Scientist: The target is the extradiol ring-cleavage dioxygenase LigAB LigA subunit domain-containing protein from Comamonadaceae.

Target sequence: MNAIKQAKNHIAKNPFTESAKTFADLVLSLESQEPFRLERLYELDLGDFDLALAMLKEWRLERYYAGKAKLYDFALQLNQLDTTTAQPAETAPTR

Starting nanobody: QVQLAESGGGLVQAGGSLRLSCAASGRGFRLYNMGWFRQAPGKERDFVAGIVFSNGKLYYADSVKGRFTITRDNYKNTLYLQMDSLKPEDTAVYYCKGYYVEPGELFGEFVWGQGTLVTVSS

Predicted structure:
């Protein structure tokens, strides 16, 4: 299972791209109640689209994988929310 | 709404220096990722440099690493780009980009400045 790690690496390479923002928001939506507009995935190039789908599949299959928590916390940091003000961090994959 | 305004562009000879400024105004400026992009005529906007506020990490495009320095003045709500050893290929419109999250929201939006022209003559 390496799509979750690849997604984290993709975001970390340059978090200022629209693709990185799409991945970060998608990850945050997986463990929050915020809706995610699926059309954003179709704005990705095909390689990034395939990675997003693989990440979603791994997210569903891996209930307690520590990599999910790392990716979620990283996405949260990119939104400039610190852990003391963010409610989604308390609902992150560690539950 | 947040507005970004760039300044400091101009004409400079190769090997020279410029400092660009990006002032943020409107709703709170605090704790946003900010960066610089540039667009040469006939080309797409390319990433130049950025700072992630939450952890302070700096990002530079390979083409500017070692020559450009991004800094932020939280007191003035201003992002700076110090550009040294300028080359003719650095000629572009430089845009400030910020990531803004409304209080209480999980997702944010990118906001762009209007751009400042930098021309580097040979």
């Amino acid at each position: 299972m390496n799509a979750i790690k690849q997604a984290k690496n993709h975001i970390a390479k340059n978090p200022f791209t629209e693709s990185a923002k799409t991945f970060a928001d998608l990850v945050l939506s997986l463990e929050s109640q915020e809706p995610f507009r699926l059309e954003r995935l179709y704005e990705l190039d095909l390689g990034d689209f395939d990675l997003a789908l693989a990440m979603l599949k791994e997210w569903r299959l891996e209930r307690y994988y520590a990599g999910k928590a790392k990716l979620y916390d990283f996405a949260l940091q990119l939104n400039q929310l610190d852990t003391t003000t963010a409610q989604p961090a308390e609902t992150a994959p560690t539950r | 709404q947040v507005q970004l305004a760039e300044s400091g562009g101009g004409l400079v000879q190769a090997g020279g220096s410029l400092r660009l400024s990006c002032a943020a105004s409107g709703r709170g400026f605090r704790l946003y990722n900010m960066g610089w992009f540039r667009q040469a005529p006939g080309k797409e906007r390319d990433f130049v440099a950025g700072i992630v506020f939450s952890n302070g990490k700096l990002y530079y495009a390979d083409s500017v690493k070692g020559r450009f320095t991004i800094t932020r003045d939280n007191y003035k709500n201003t992002l700076y780009l110090q550009m040294d050893s300028l080359k003719p290929e650095d000629t572009a419109v430089y845009y400030c980009k910020g990531y803004y999250v409304e209080p209480g929201e999980l997702f944010g939006e990118f906001v762009w400045g209007q751009g400042t022209l930098v021309t580097v003559s040979s």

Colleague: Every structure and outcome here is a computed view of the interface, not a laboratory measurement.

Scientist: Numbering sequentially along each chain, what does K97L+E109K in the binder's CDR3 do?

Colleague: It is predicted to weaken binding. One mutation removes a positive charge and the other reverses a negative one, but neither this design nor the start has a reliable pose, so contacts cannot explain the result.

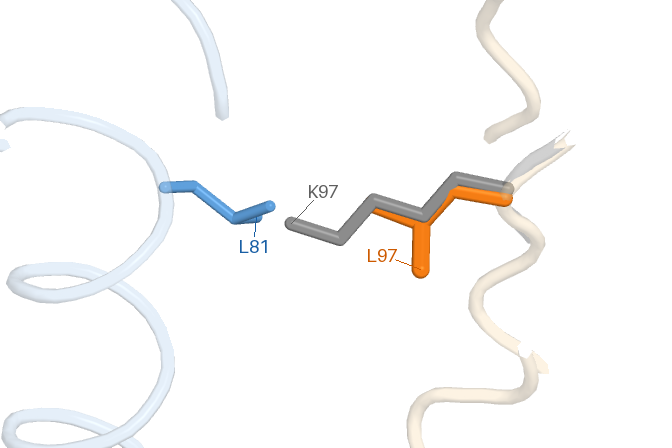
K97L near target Leu81, with the old binder overlaid on the new pose (old side chain gray, new orange, target residues blue). Only one of the repeated predictions is pictured each time, with dashes for its possible hydrogen bonds; the text counts only contacts that most of the models share.

Scientist: What about Y59M+F110N, in CDR2 and CDR3?

Colleague: Computed binding goes down, and the start remains the running best. Losing two aromatic rings may cost packing surface, though the binder's placement is too uncertain to tell.

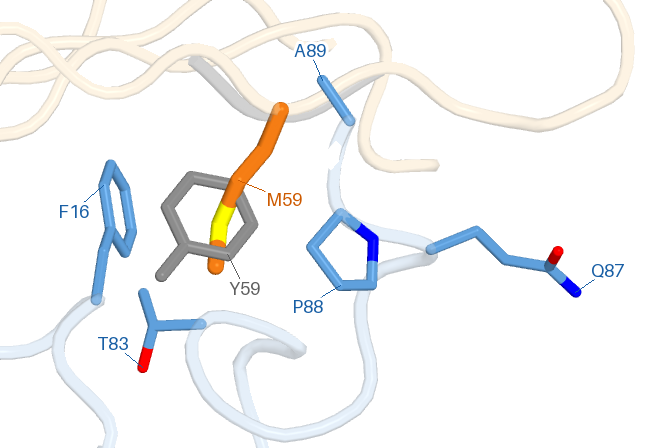
Y59M with target Phe16, Thr83 and Gln87, the old binder overlaid on the new pose.

Scientist: And L31V+Y59L, in CDR1 and CDR2?

Colleague: The pair is predicted to be deleterious. Both side chains shrink, and position 59 loses its ring and hydroxyl. There is still no dependable pose, and neither mutation can be singled out.

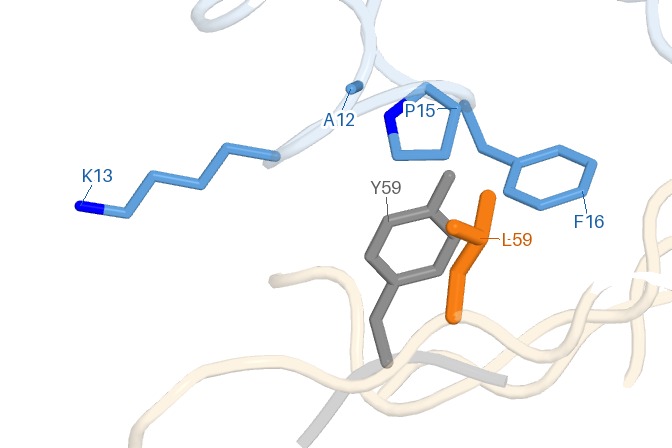
Y59L with target Ala12, Lys13, Pro15 and Phe16.

Scientist: How does N33L in CDR1 fare?

Colleague: The modelled interface improves, making this the running best. The binder now has a credible pose, with Leu33 against target Pro15 and Phe16. A hydrocarbon side chain probably suits these nonpolar loop residues better than asparagine's polar amide.

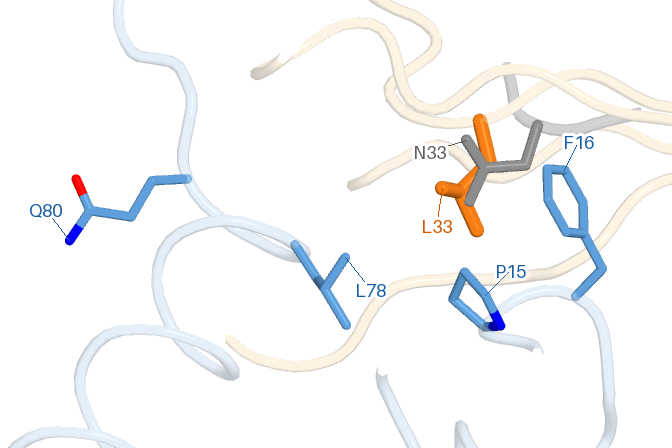
N33L with target Pro15, Phe16, Leu78 and Gln80.

Scientist: With Leu33 carried forward, what does V52Y in CDR2 do?

Colleague: The modelled interaction gets weaker. Binder Val52 only grazes target Pro15 and Phe16, and with tyrosine the pose becomes uncertain. The larger ring may not fit beside that loop.

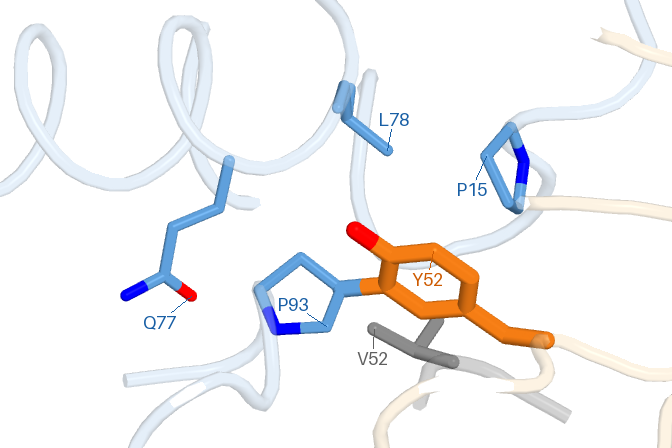
V52Y with target Pro15, Gln77, Leu78 and Pro93.

Scientist: What happens with G35N in CDR1?

Colleague: Computed binding goes down sharply. Binder Gly35 lies just within reach of target Phe16, and asparagine leaves no reliable pose. Having no side chain, glycine probably leaves room for the target's ring.

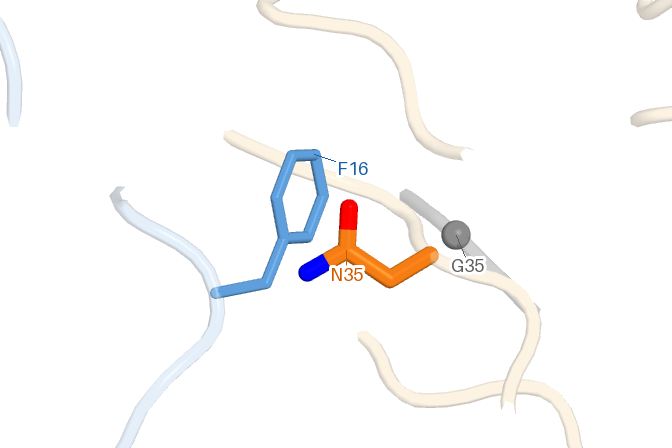
G35N overlaid on the earlier pose, with target Phe16.

Scientist: How about L106F+F107H in CDR3?

Colleague: That is predicted to weaken binding. In the running best, both residues rest against target Leu28 and Glu34. Binder Phe107 also meets target Asp25, while the backbone of binder Leu106 hydrogen-bonds to target Asn79. The mutant cannot be placed with confidence, perhaps because of extra bulk at 106, extra polarity at 107, or both.

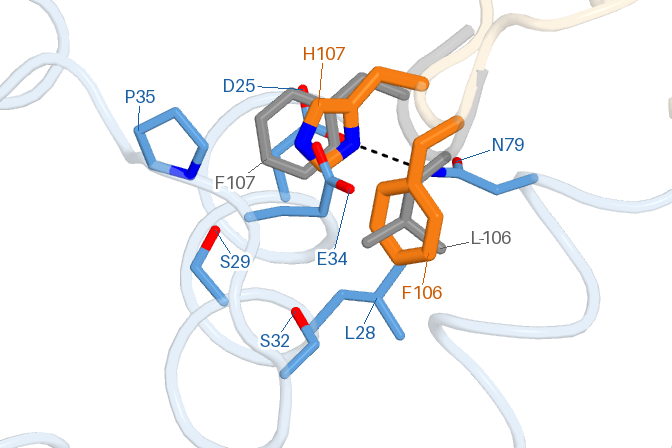
L106F+F107H with target Asp25, Leu28, Glu34 and Asn79.

Scientist: And G50F in CDR2?

Colleague: The modelled interface deteriorates severely. Binder Gly50 brushes target Phe16, and phenylalanine gives no trustworthy pose. As at position 35, the added side chain may take space that the target's ring needs.

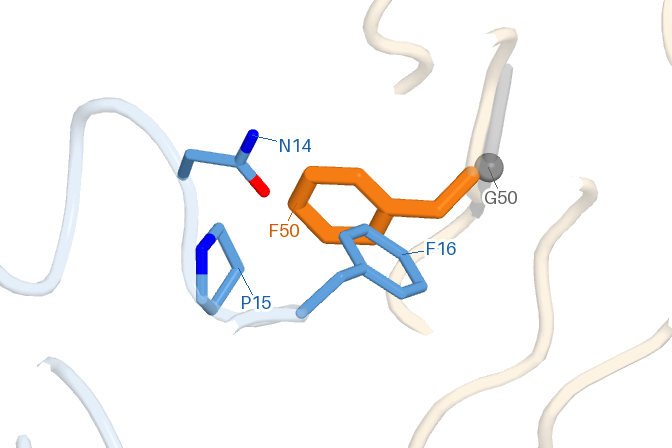
G50F overlaid on the earlier pose, with target Asn14, Pro15 and Phe16.

Scientist: What does L33T in CDR1 do?

Colleague: It is predicted to be strongly deleterious. Leucine's packing against target Pro15 and Phe16 gives way to an uncertain pose. Threonine is shorter and partly polar, so it probably covers that patch poorly.

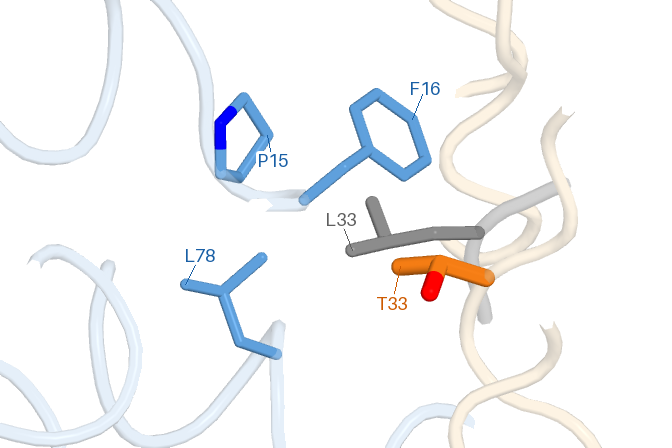
L33T with target Pro15, Phe16 and Leu78.

Scientist: What about Y32L+Y99K, in CDR1 and CDR3?

Colleague: Computed binding goes up substantially, and both mutations join Leu33 in the running best. Binder Tyr32 lies against target Gln80 and hydrogen-bonds to its backbone, whereas Leu32 meets target Asn79. Binder Lys99 keeps the tyrosine's contact with target Lys21 and its hydrogen bond to Asn79.

Elsewhere, binder Val52 settles against target Phe16, and binder Ser54 contacts target Gln77 and hydrogen-bonds to its backbone. Binder Val101 loses its packing with target Asn79. Replacing two bulky rings may let the loops seat better, but neither mutation can take the credit alone.

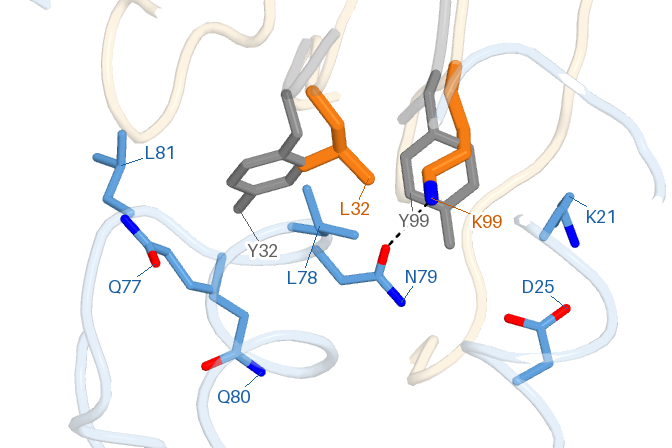
Y32L+Y99K with target Lys21, Gln77, Asn79 and Gln80.

Scientist: From that design, how does G28A+G50I, in CDR1 and CDR2, fare?

Colleague: The modelled interaction gets much weaker. Binder Gly28 has no consistent target contact, Gly50 lightly touches target Phe16, and the mutant has no dependable pose. Crowding at 50 would agree with G50F, although G28A may contribute.

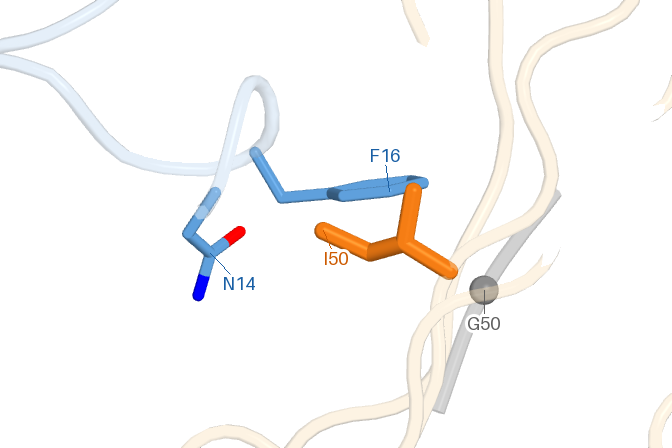
G50I overlaid on the earlier pose, with target Asn14 and Phe16.

Scientist: And G35P+F110I, in CDR1 and CDR3?

Colleague: This pair is predicted to weaken binding greatly. Binder Phe110 lies across target Phe16, Thr17, Glu18 and Lys21, and binder Gly35 skims Phe16. After the mutations, the placement is unreliable. Isoleucine lacks the ring's broad face, and proline may distort the backbone or crowd the target, so either could be responsible.

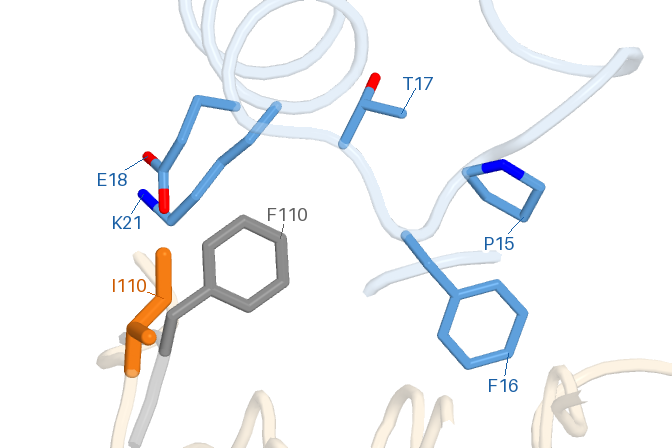
F110I overlaid on the earlier pose, with target Phe16, Thr17, Glu18 and Lys21.

Scientist: What comes of G28N+L33A in CDR1?

Colleague: Computed binding goes down steeply. Binder Gly28 has no steady contact to lose, while Leu33 covers target Pro15 and Phe16. The new pose is uncertain. Alanine is probably too short for that patch, in line with L33T, though G28N's effect cannot be separated.

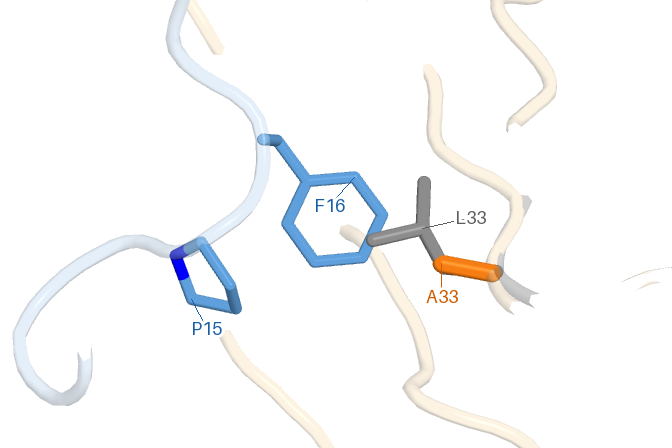
L33A overlaid on the earlier pose, with target Pro15 and Phe16.

Scientist: How about F29Y+G108Q, in CDR1 and CDR3?

Colleague: The modelled interface deteriorates markedly. Binder position 29 makes no stable contact with either side chain. Binder Gln108 keeps glycine's backbone hydrogen bond to target Lys21 and adds contact with target Asn79. However, binder Ser54, Lys99 and Phe107 lose their packing against target Gln77, Lys21 and Leu28, respectively. A local gain may come at the cost of the wider fit, though neither mutation is isolated.

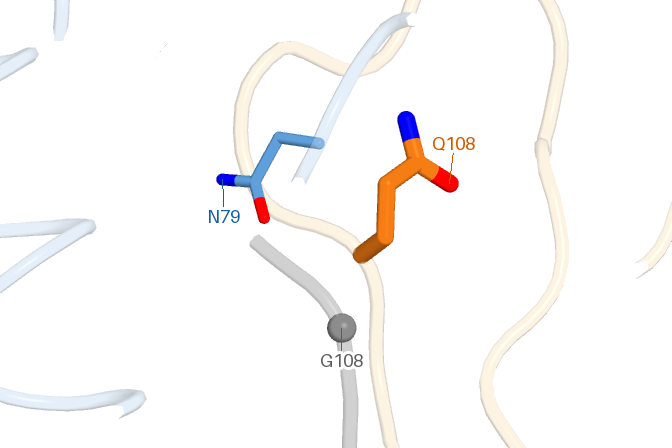
G108Q with target Asn79.

Scientist: What does G108Y+F110L in CDR3 do?

Colleague: It is predicted to be highly deleterious. In the running best, binder Gly108 bonds through its backbone to target Lys21, and binder Phe110 spans target Phe16, Thr17, Glu18 and Lys21. The mutant has no convincing pose. Tyrosine may crowd or stiffen the loop, and leucine may cover less surface than the ring.

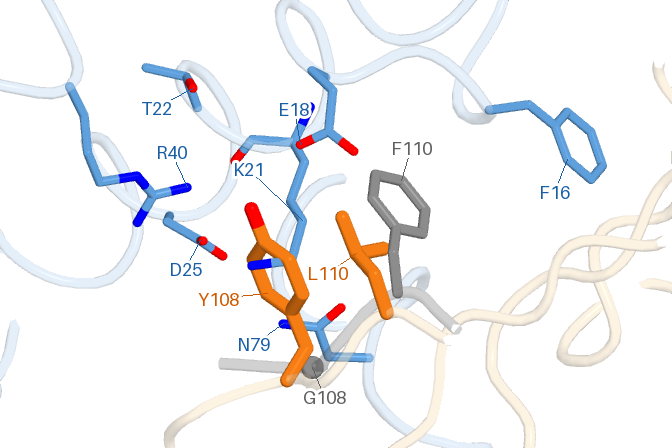
G108Y+F110L overlaid on the earlier pose, with target Phe16, Glu18, Lys21 and Asn79.

Scientist: And V101K in CDR3?

Colleague: That is predicted to be neutral, so the running best stands. Binder Val101 only grazes target Asn79, whereas lysine hydrogen-bonds to that residue's backbone and reaches target Leu81. The pose shifts: binder Asn55 meets target Gln77, and binder Arg72 forms a salt bridge with target Asp82. Binder Tyr59 loses its hydrogen bond to the backbone of target Ala12, so gains and losses may cancel.

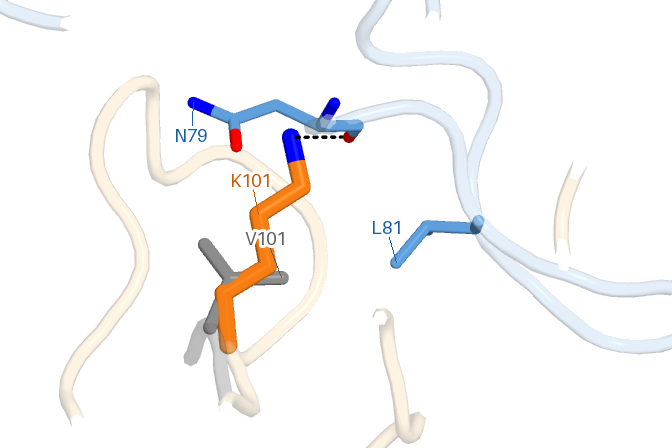
V101K with target Asn79 and Leu81.

Scientist: What about G56D+V101K, in CDR2 and CDR3?

Colleague: Together they are predicted to strengthen binding, and both enter the running best. Binder Lys101 rests against target Asn79 more fully than valine does, and the backbone of binder Leu31 gains a hydrogen bond to target Gln80. Since V101K alone makes little difference, G56D appears to help, at least alongside it. Yet neither glycine nor aspartate at 56 touches the target consistently, so direct contacts do not explain why.

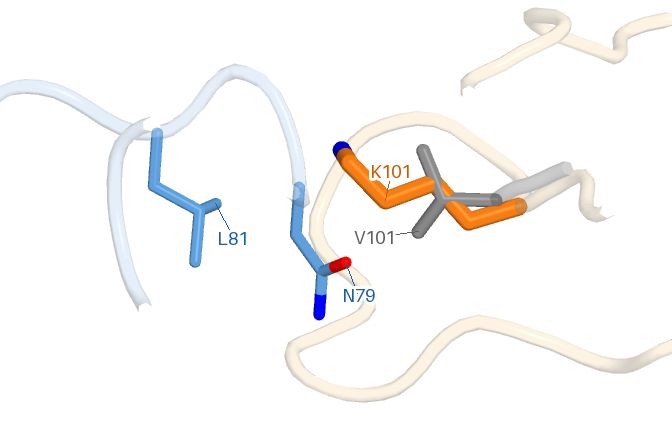
V101K with target Asn79 and Leu81.

Scientist: Which design is best overall?

Colleague: The one carrying Y32L+N33L+G56D+Y99K+V101K. Its predicted binding is far stronger than the start's, and its interface is modelled with confidence.

Its sequence: QVQLAESGGGLVQAGGSLRLSCAASGRGFRLLLMGWFRQAPGKERDFVAGIVFSNDKLYYADSVKGRFTITRDNYKNTLYLQMDSLKPEDTAVYYCKGKYKEPGELFGEFVWGQGTLVTVSS

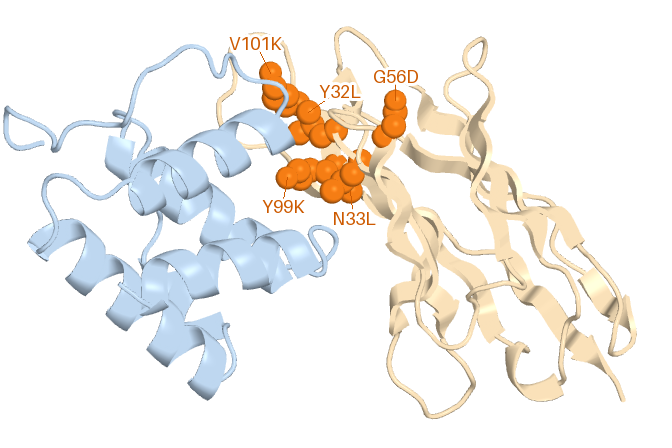
The whole final complex, with the target pale blue, the binder pale orange and side chains that differ from the start as orange spheres.

Scientist: So what does this target want from a binder?

Colleague: The predictions favor a nonpolar cradle around target Pro15 and Phe16. Leucine at binder position 33 has the clearest support, joined by Val52, Tyr59, Phe110 and framework Phe37 and Phe47, with glycines at 35 and 50 apparently leaving room. Binder Lys97 adds a hydrogen bond to the backbone of target Phe16 and a salt bridge with target Glu18.

In CDR3, they favor hydrophobic Leu106 and Phe107 against target Leu28 and Glu34, and Gly108 with its backbone bonded to target Lys21. Target Gln77, Asn79 and Gln80 form another anchor, met by binder Arg30, Leu31, Leu32, Ser54, Lys99 and Lys101 through packing and hydrogen bonds. The gains there come in pairs, Leu32 with Lys99 and Asp56 with Lys101.

The predictions disfavor short or polar side chains at binder position 33, added bulk at 35 or 50, and tyrosine at 52. Replacing binder Leu106, Phe107, Gly108 or Phe110 also looks risky, though that evidence comes only from paired mutations.